# Side-chain changes in a minibinder for the phosphocarrier protein HPr

The starting design is a helical minibinder of 91 residues that rests its third and fourth helices against bacterial HPr. All structures here are computed, and each effect described comes from a model's assessment of the predicted interface, not from a measurement.

Target sequence: MHQRTVAVGSRSGLHARPASLFVKAATQQPVKVTIGRDGESAVDARSLLSVLALGALHGESVVLTAEGDGAEAAVEELATLLLRDLDATP

Starting design: SEELFEALEEVLKSPDIPSEEDREEMKRKVKELREVSKIEDPELKKQLKDLKNFARKFLRLARGGELSKKERRKYVRLIYLIVIAIVKGFQ

Here is the predicted structure of the unmutated complex.
Amino acid sequence: MHQRTVAVGSRSGLHARPASLFVKAATQQPVKVTIGRDGESAVDARSLLSVLALGALHGESVVLTAEGDGAEAAVEELATLLLRDLDATP
Amino acid sequence: SEELFEALEEVLKSPDIPSEEDREEMKRKVKELREVSKIEDPELKKQLKDLKNFARKFLRLARGGELSKKERRKYVRLIYLIVIAIVKGFQ
Repeated sequence: MHQRTVAVGSRSGLHARPASLFVKAATQQPVKVTIGRDGESAVDARSLLSVLALGALHGESVVLTAEGDGAEAAVEELATLLLRDLDATP
Repeated sequence: SEELFEALEEVLKSPDIPSEEDREEMKRKVKELREVSKIEDPELKKQLKDLKNFARKFLRLARGGELSKKERRKYVRLIYLIVIAIVKGFQ
């Protein structure tokens, strides 16, 4: 199991384009990654519906979790993506 | 698929959209989604299928009287957020 807590860097939060880009990246990982608020049930990062329902705000901390081969790389790649302000990318 | 856009057109008629301004904005985004939907991309196709299923679930539950006012507003908002996310993510 690899787990990391990161603050959402996107000014709009994990909505709109940031959510779409995050879900695309999660789908490309070799393992399933889950995302959630600390102390709450995590949801499948590959599900755009679940990610949008989570509604993570700018500056809010979320926890990424994955298991299996490639879990560390998957979690770190997604964490890096979350830390960026994806509203500022084309 | 035309089934998705038939469902979205029914959602656009919902009294649970907060204002006519919001309805018009949602109409504009659904029009953009139709153009985006022409892109050949496996992830896009999956997201459109999931959106279709979610929109149809909302319509079924709403017509069956199974949703509170608060729940219907949540569904409409999520449908709109998904449309925006797909349009912005695949343009």

On binder helix 4, Leu78 and Ile82 cover a hydrophobic patch formed by HPr's Leu49, Leu52 and Ala53. The binder's Ile84 and Ala85 meet target Ala16, with Ala85 also touching target Leu48 and making a backbone hydrogen bond to target Ser20. Binder Lys88 lies along target Arg17. From helix 3, Glu43 reaches HPr's Lys24 and Thr27, Gln47 its Leu48, and Phe54 its Leu49.

Each step makes one change to the current lead, initially the starting design, and is judged against it.

## Step 1: A85L

What happens when leucine replaces Ala85 in binder helix 4?

Prediction: The variant is a poorer predicted binder and is set aside. Alanine fits against target Ala16 and Leu48, whereas the leucine variant cannot be placed reliably, perhaps for lack of room.

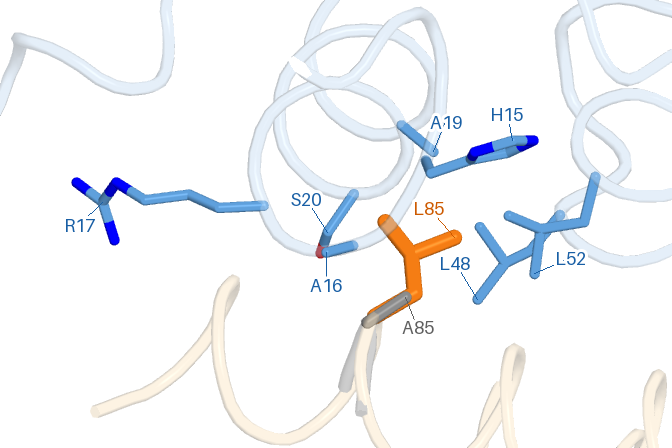
A85L overlaid on the earlier pose, with the old side chain gray, the new one orange, and target His15, Ala16, Arg17, Ala19, Ser20, Leu48 and Leu52 blue. Throughout, dashed lines are the polar contacts of just the one model drawn; some don't hold up in repeat predictions, and the text doesn't count them.

## Step 2: I84E

How does the binder fare with glutamate in place of Ile84?

Prediction: The modelled interface improves greatly, and I84E joins the current lead. Both side chains touch target Ala16, so contacts do not explain the gain. A negative charge may suit a target loop that leads into the positive Arg17, though no salt bridge appears.

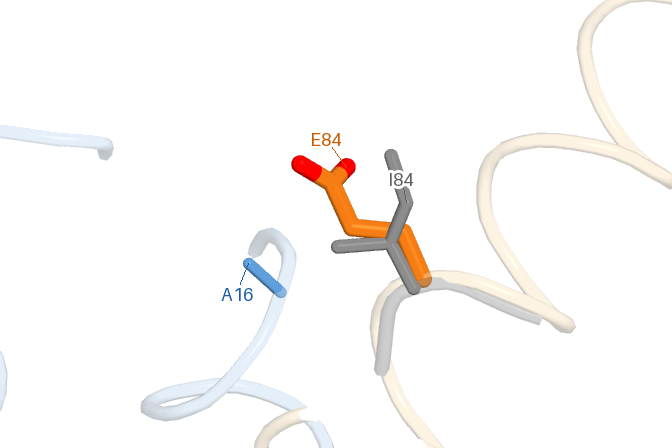
I84E beside target Ala16.

## Step 3: R77K

Does it matter whether binder position 77 holds arginine or lysine?

Prediction: The change is computed to be about neutral, and Arg77 stays. Arginine only grazes target His15 and lysine makes no lasting contact, suggesting that this part of helix 4 is peripheral.

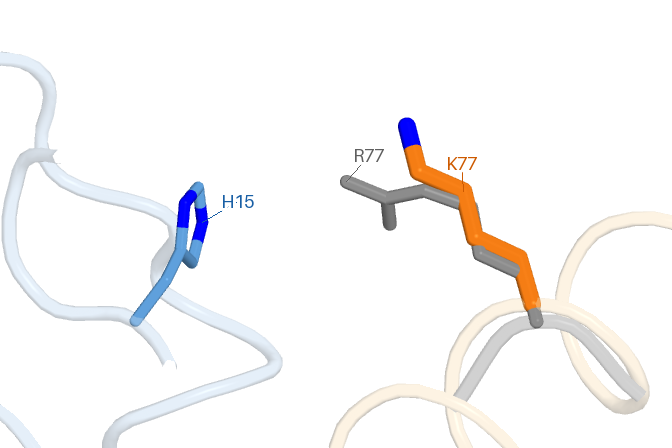
R77K with target His15.

## Step 4: A85W

What does tryptophan do at binder position 85?

Prediction: It is predicted to destabilize the complex severely, so alanine remains. No dependable binding arrangement emerges. The indole ring is probably far too large for the space a methyl group occupies by target Ala16 and Leu48.

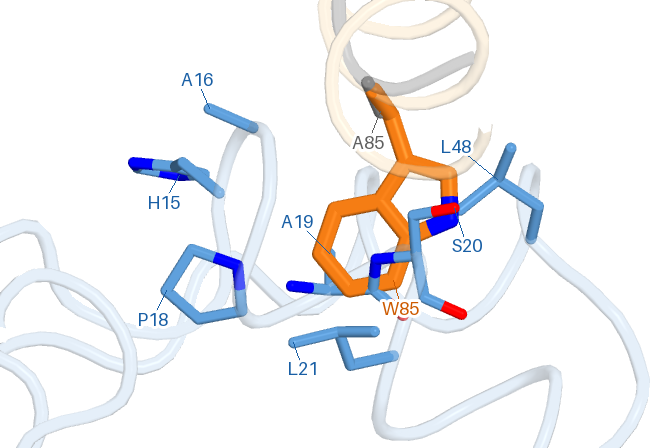
A85W laid onto the earlier pose, among target His15, Ala16, Pro18, Ala19, Ser20, Leu21 and Leu48.

## Step 5: L78Y

What if the binder's Leu78, in helix 4, becomes tyrosine?

Prediction: The modelled interface deteriorates sharply, and the change is dropped. Leucine lies against target Leu52 and Ala53; tyrosine keeps Ala53 but trades Leu52 for Leu49. A flat ring with a polar tip may match this aliphatic patch less closely.

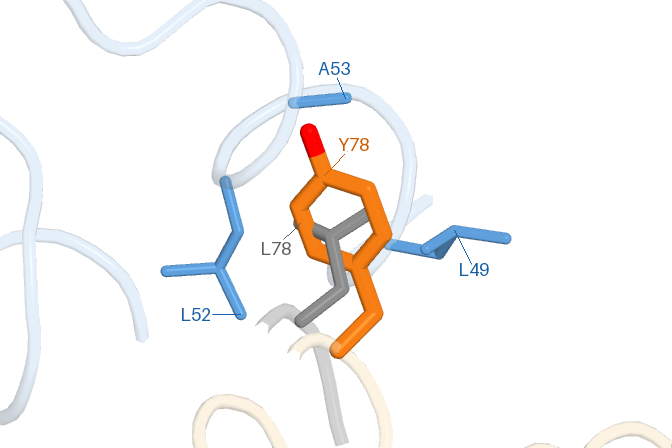
L78Y with target Leu49, Leu52 and Ala53.

## Step 6: E84M

How does methionine compare with the current lead's Glu84?

Prediction: It gives a much poorer predicted binder, and glutamate is kept. Glu84 rests on target Ala16, while the methionine variant's placement is uncertain. Since isoleucine also trails glutamate, polarity or charge seems to matter more here than hydrophobic surface.

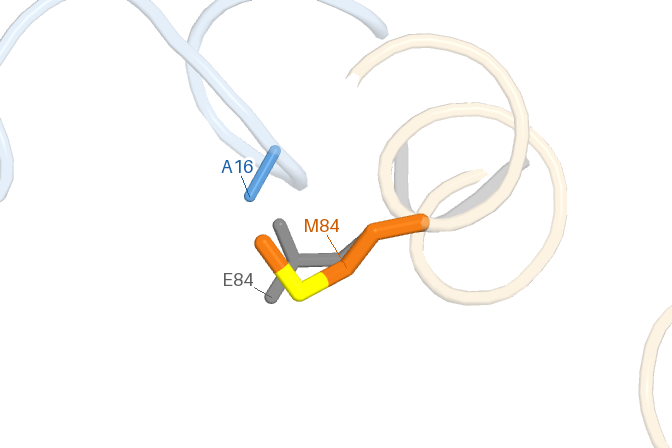
E84M next to target Ala16.

## Step 7: A85I

What follows from exchanging the binder's Ala85 for isoleucine?

Prediction: The exchange is computed to be highly unfavorable and is not adopted. Alanine's fit against target Ala16 and Leu48 gives way to a poorly defined complex. Isoleucine branches right beside the backbone, which may hold helix 4 away from HPr.

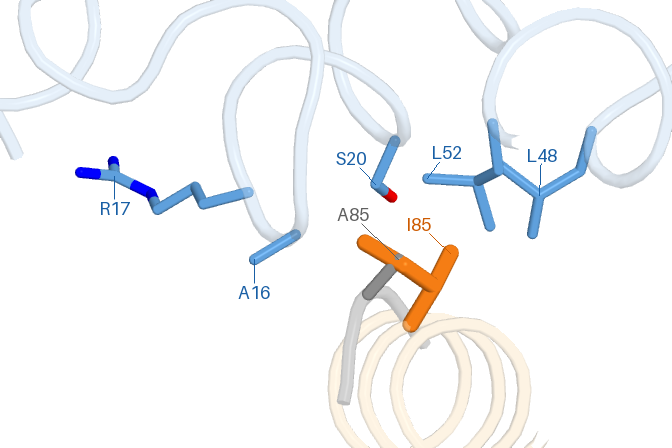
A85I among target Ala16, Arg17, Ser20, Leu48 and Leu52.

## Step 8: G89H

What is the effect of histidine at Gly89, near the end of binder helix 4?

Prediction: The variant is a far poorer predicted binder, so glycine stays. Gly89 just brushes target Arg17, Ser20 and Lys24, and with histidine no trustworthy arrangement is found. Having no side chain may be what lets this position pass close to the target helix.

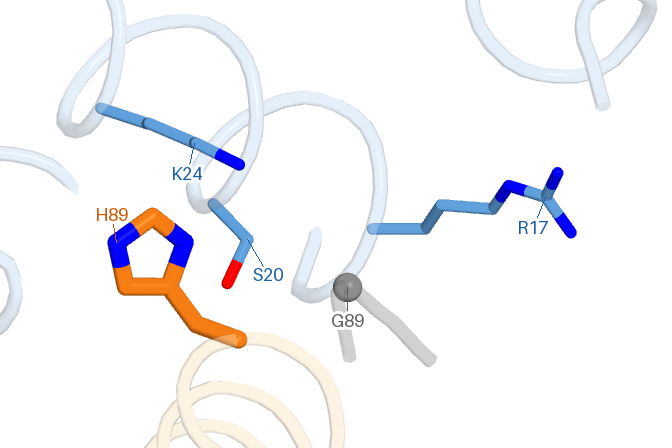
G89H with target Arg17, Ser20 and Lys24.

## Step 9: L81W

How does the complex respond to tryptophan at the binder's Leu81?

Prediction: A large destabilization is predicted, and leucine is retained. Leu81 makes only glancing contact with target Leu52, yet the tryptophan variant has no well-defined position on HPr. Light contact need not mean there is space for a rigid double ring.

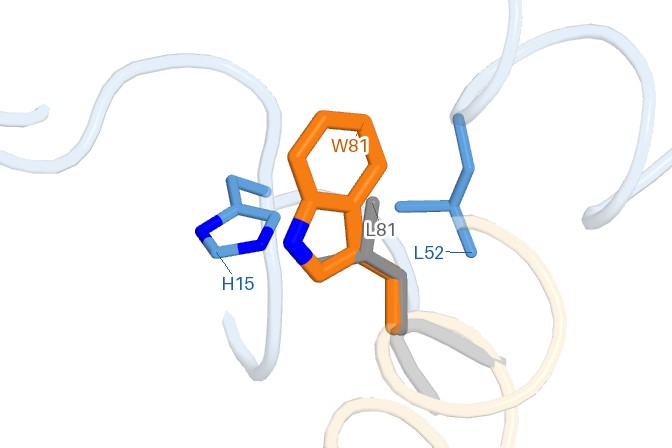
L81W near target His15 and Leu52.

## Step 10: I82M

What comes of replacing the binder's Ile82 with methionine?

Prediction: The change is predicted to stabilize the complex greatly and is carried forward with I84E. Methionine keeps isoleucine's contacts with target Leu49 and Leu52. In addition, binder Leu81 now settles against target Leu52, and binder Ile86 against target Leu48. The flexible, unbranched chain may let helix 4 seat more snugly on these leucines.

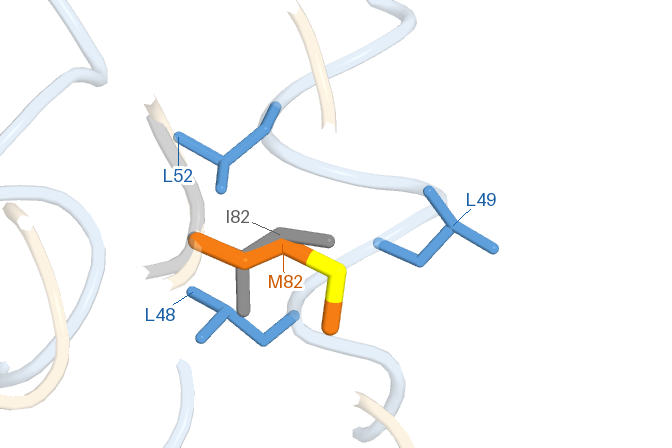
I82M with target Leu48, Leu49 and Leu52.

## Step 11: L78V

What if the binder's Leu78 is shortened to valine?

Prediction: Shortening it is computed to be strongly unfavorable, and the current lead stands. The variant cannot be positioned with confidence. One carbon smaller, valine may fail to reach target Leu52 and Ala53 as leucine does, and it is also less suited to helices.

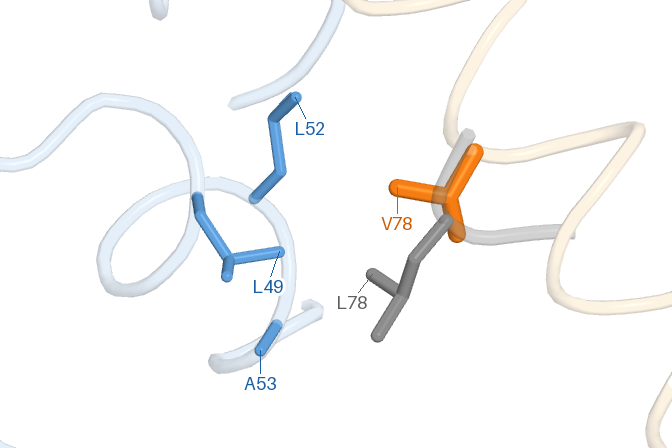
L78V beside target Leu49, Leu52 and Ala53.

## Step 12: A85M

How does methionine fare at binder position 85?

Prediction: The modelled interface deteriorates badly, so Ala85 is kept. Where alanine nestles against target Ala16 and Leu48, methionine yields no convincing bound structure. Flexibility apparently cannot make up for extra volume here.

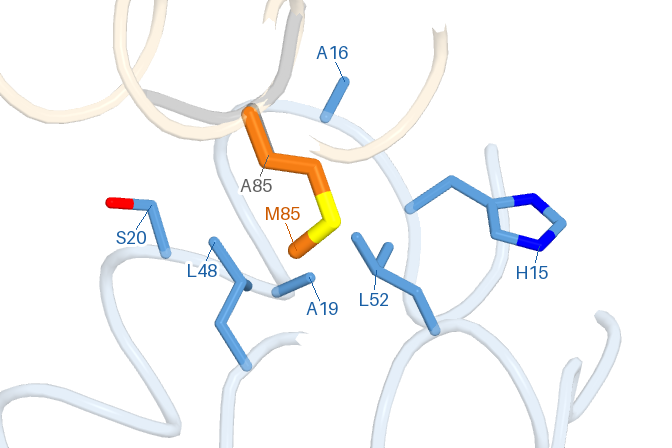
A85M superimposed on the earlier pose, with target His15, Ala16, Ala19, Ser20, Leu48 and Leu52.

## Step 13: A85D

And what about aspartate in place of the binder's Ala85?

Prediction: This is a much poorer predicted binder and is left behind. Its binding geometry is unresolved. Aspartate is fairly small, but it would press a charge against the nonpolar Ala16 and Leu48 of HPr, probably shedding water with little in return.

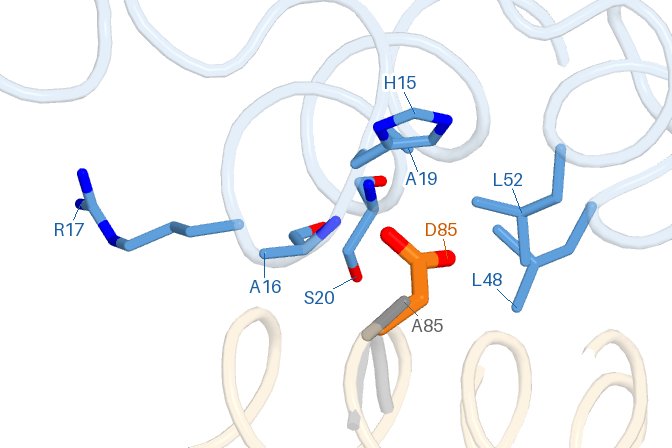
A85D laid onto the earlier pose, with target His15, Ala16, Arg17, Ala19, Ser20, Leu48 and Leu52.

## Step 14: I86W

What happens when Ile86 in binder helix 4 becomes tryptophan?

Prediction: The change is computed to be unfavorable, and isoleucine stays. Tryptophan keeps the contact with target Leu48 and adds Ser20, Val23 and Lys24. Binder Met82 gains target Leu48, while binder Gln47 leaves it and hydrogen-bonds to the backbone of target Arg46. The rearrangement may cost more than the wider contact returns.

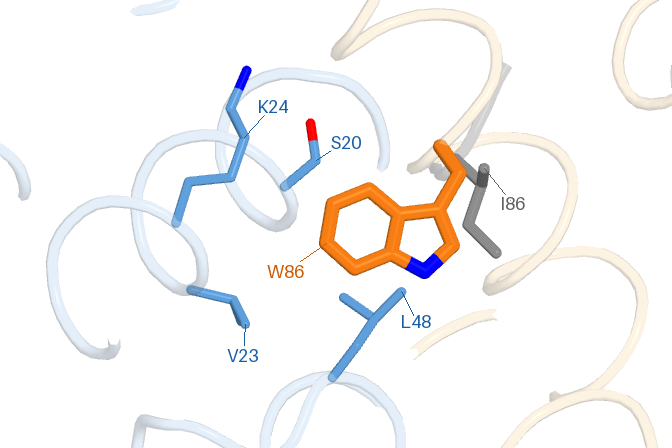
I86W among target Ser20, Val23, Lys24 and Leu48.

## Step 15: L78M

How does methionine compare with leucine at binder position 78?

Prediction: It is predicted to destabilize the complex markedly and is not kept. Methionine touches target Leu49 as well as Leu52 and Ala53. Elsewhere, binder Asp41 forms a salt bridge with target Lys24, binder Gln47 hydrogen-bonds to target Ser20, and binder Met82 reaches target Leu48. Binder Leu81 loses target Leu52, which may matter, but the contacts do not readily explain so large a decline.

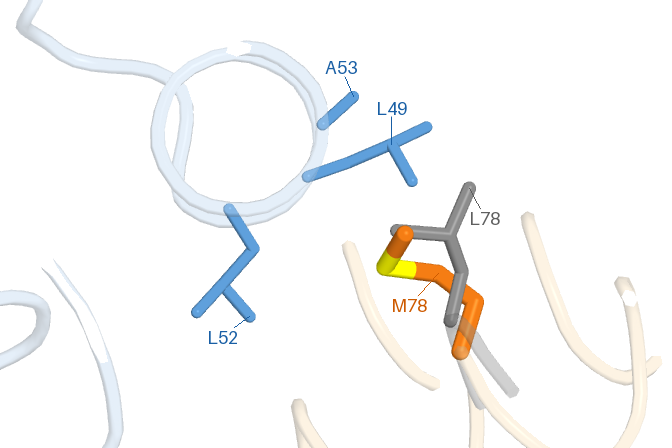
L78M with target Leu49, Leu52 and Ala53.

## Step 16: E43L

What does leucine do in place of Glu43, on binder helix 3?

Prediction: The variant is a better predicted binder and becomes the current lead. In the previous lead, glutamate touches target Thr27; leucine lies against target Lys24 instead. Lysine has a long hydrocarbon stem beneath its charge, which plausibly offers leucine a nonpolar surface.

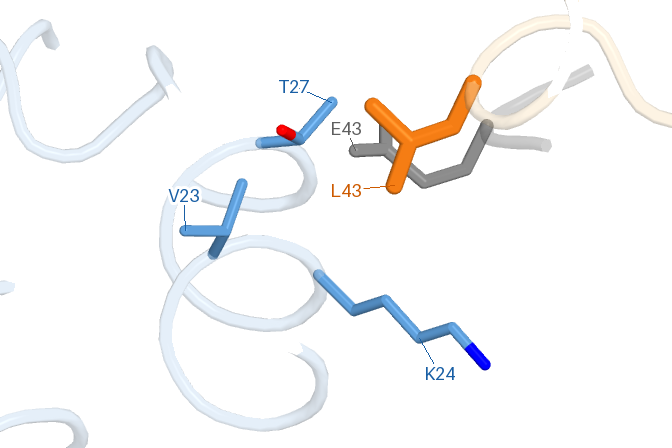
E43L near target Val23, Lys24 and Thr27.

## Step 17: A85V

What is the effect of valine at the binder's Ala85?

Prediction: The modelled interface deteriorates steeply, and alanine remains. Valine adds target Ser20 and Leu52 to Ala16 and Leu48, but the binder's Leu81, Glu84 and Lys88 lose their respective contacts with target Leu52, Ala16 and Arg17. Even this modest enlargement seems to wedge helix 4 away.

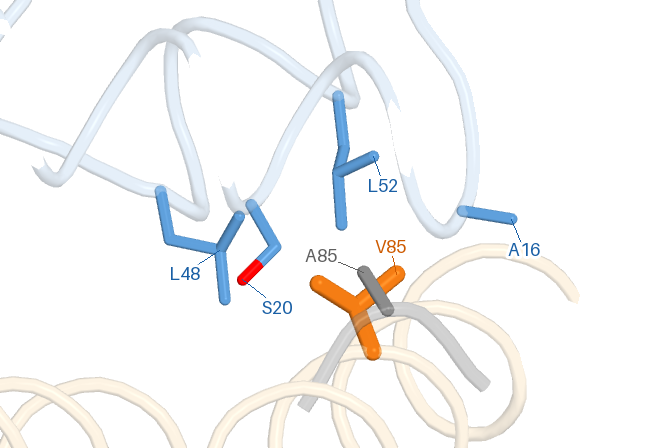
A85V among target Ala16, Ser20, Leu48 and Leu52.

## Step 18: Q47L

What if Gln47 in binder helix 3 becomes leucine?

Prediction: Predicted binding is essentially unchanged, so glutamine stays. Either side chain rests on target Leu48, suggesting that this contact needs neither the amide nor a more hydrophobic group.

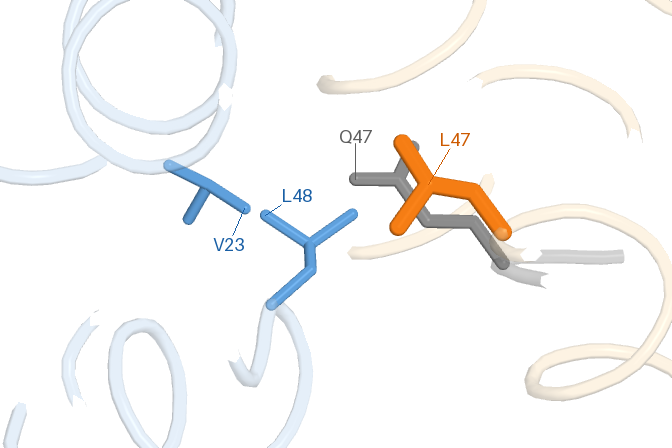
Q47L with target Val23 and Leu48.

## Step 19: L43Q

How does the binder fare with glutamine replacing Leu43?

Prediction: The change is predicted to destabilize the complex, and leucine is retained. Glutamine keeps target Lys24 and adds Thr27. Like glutamate it trails leucine, so nonpolar character, more than simple removal of a charge, seems to be what helps.

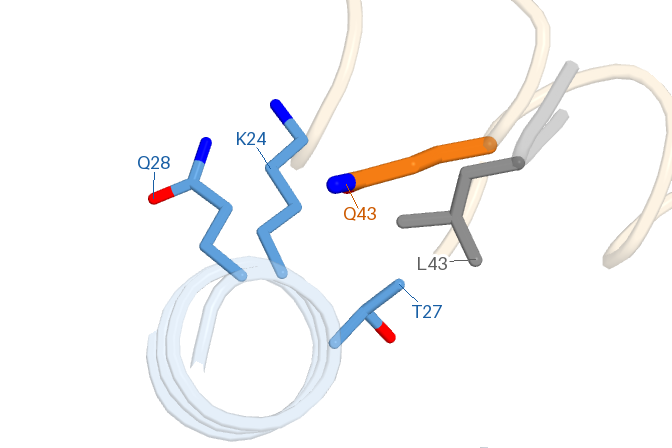
L43Q beside target Lys24, Thr27 and Gln28.

## The design with E43L, I82M and I84E

The best design of the series carries these three changes. It is a far better predicted binder than the start, and its interface is modelled with confidence.

Final sequence: SEELFEALEEVLKSPDIPSEEDREEMKRKVKELREVSKIEDPLLKKQLKDLKNFARKFLRLARGGELSKKERRKYVRLIYLMVEAIVKGFQ

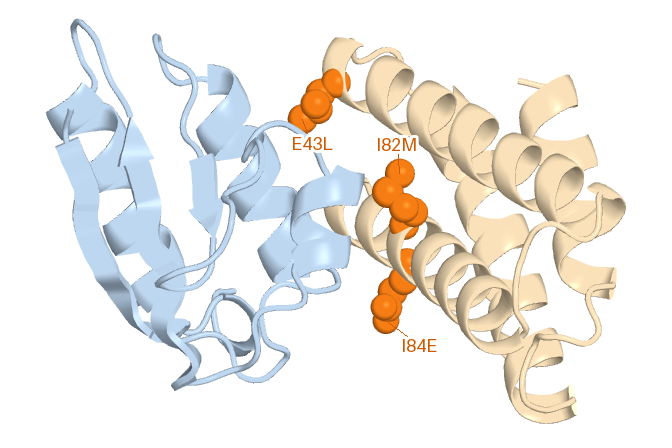
The whole final complex, with HPr pale blue, the binder pale orange, and the side chains that differ from the start as orange spheres.

## What does HPr want from a binder?

The predictions favor a helix that lays well-fitted nonpolar side chains across HPr's Leu48, Leu49, Leu52 and Ala53. The binder supplies Leu78, Leu81, Met82 and Ile86, supported by Gln47 and Phe54 from helix 3. Shape appears to matter: position 78 favors leucine over tyrosine, valine and methionine, while position 82 favors methionine over isoleucine.

Where helix 4 passes target Ala16 and Ser20, the predictions favor small residues: alanine at binder position 85, ahead of every replacement tried, and glycine at 89. In the final model, binder Gly89 makes a backbone hydrogen bond to target Lys24, binder Phe90 rests on that lysine, and binder Lys88 lies along target Arg17. Glutamate is preferred at binder position 84, beside target Ala16, and leucine at 43, against target Lys24. Binder positions 47 and 77 each tolerate the one alternative tried.

The predictions argue against bulk at binder positions 85 and 89, tryptophan at 81 or 86, and hydrophobic residues at 84. They also caution against judging a side chain by how much of HPr it touches, since several variants reach more of the target while other binder residues lose contact, and are poorer predicted binders.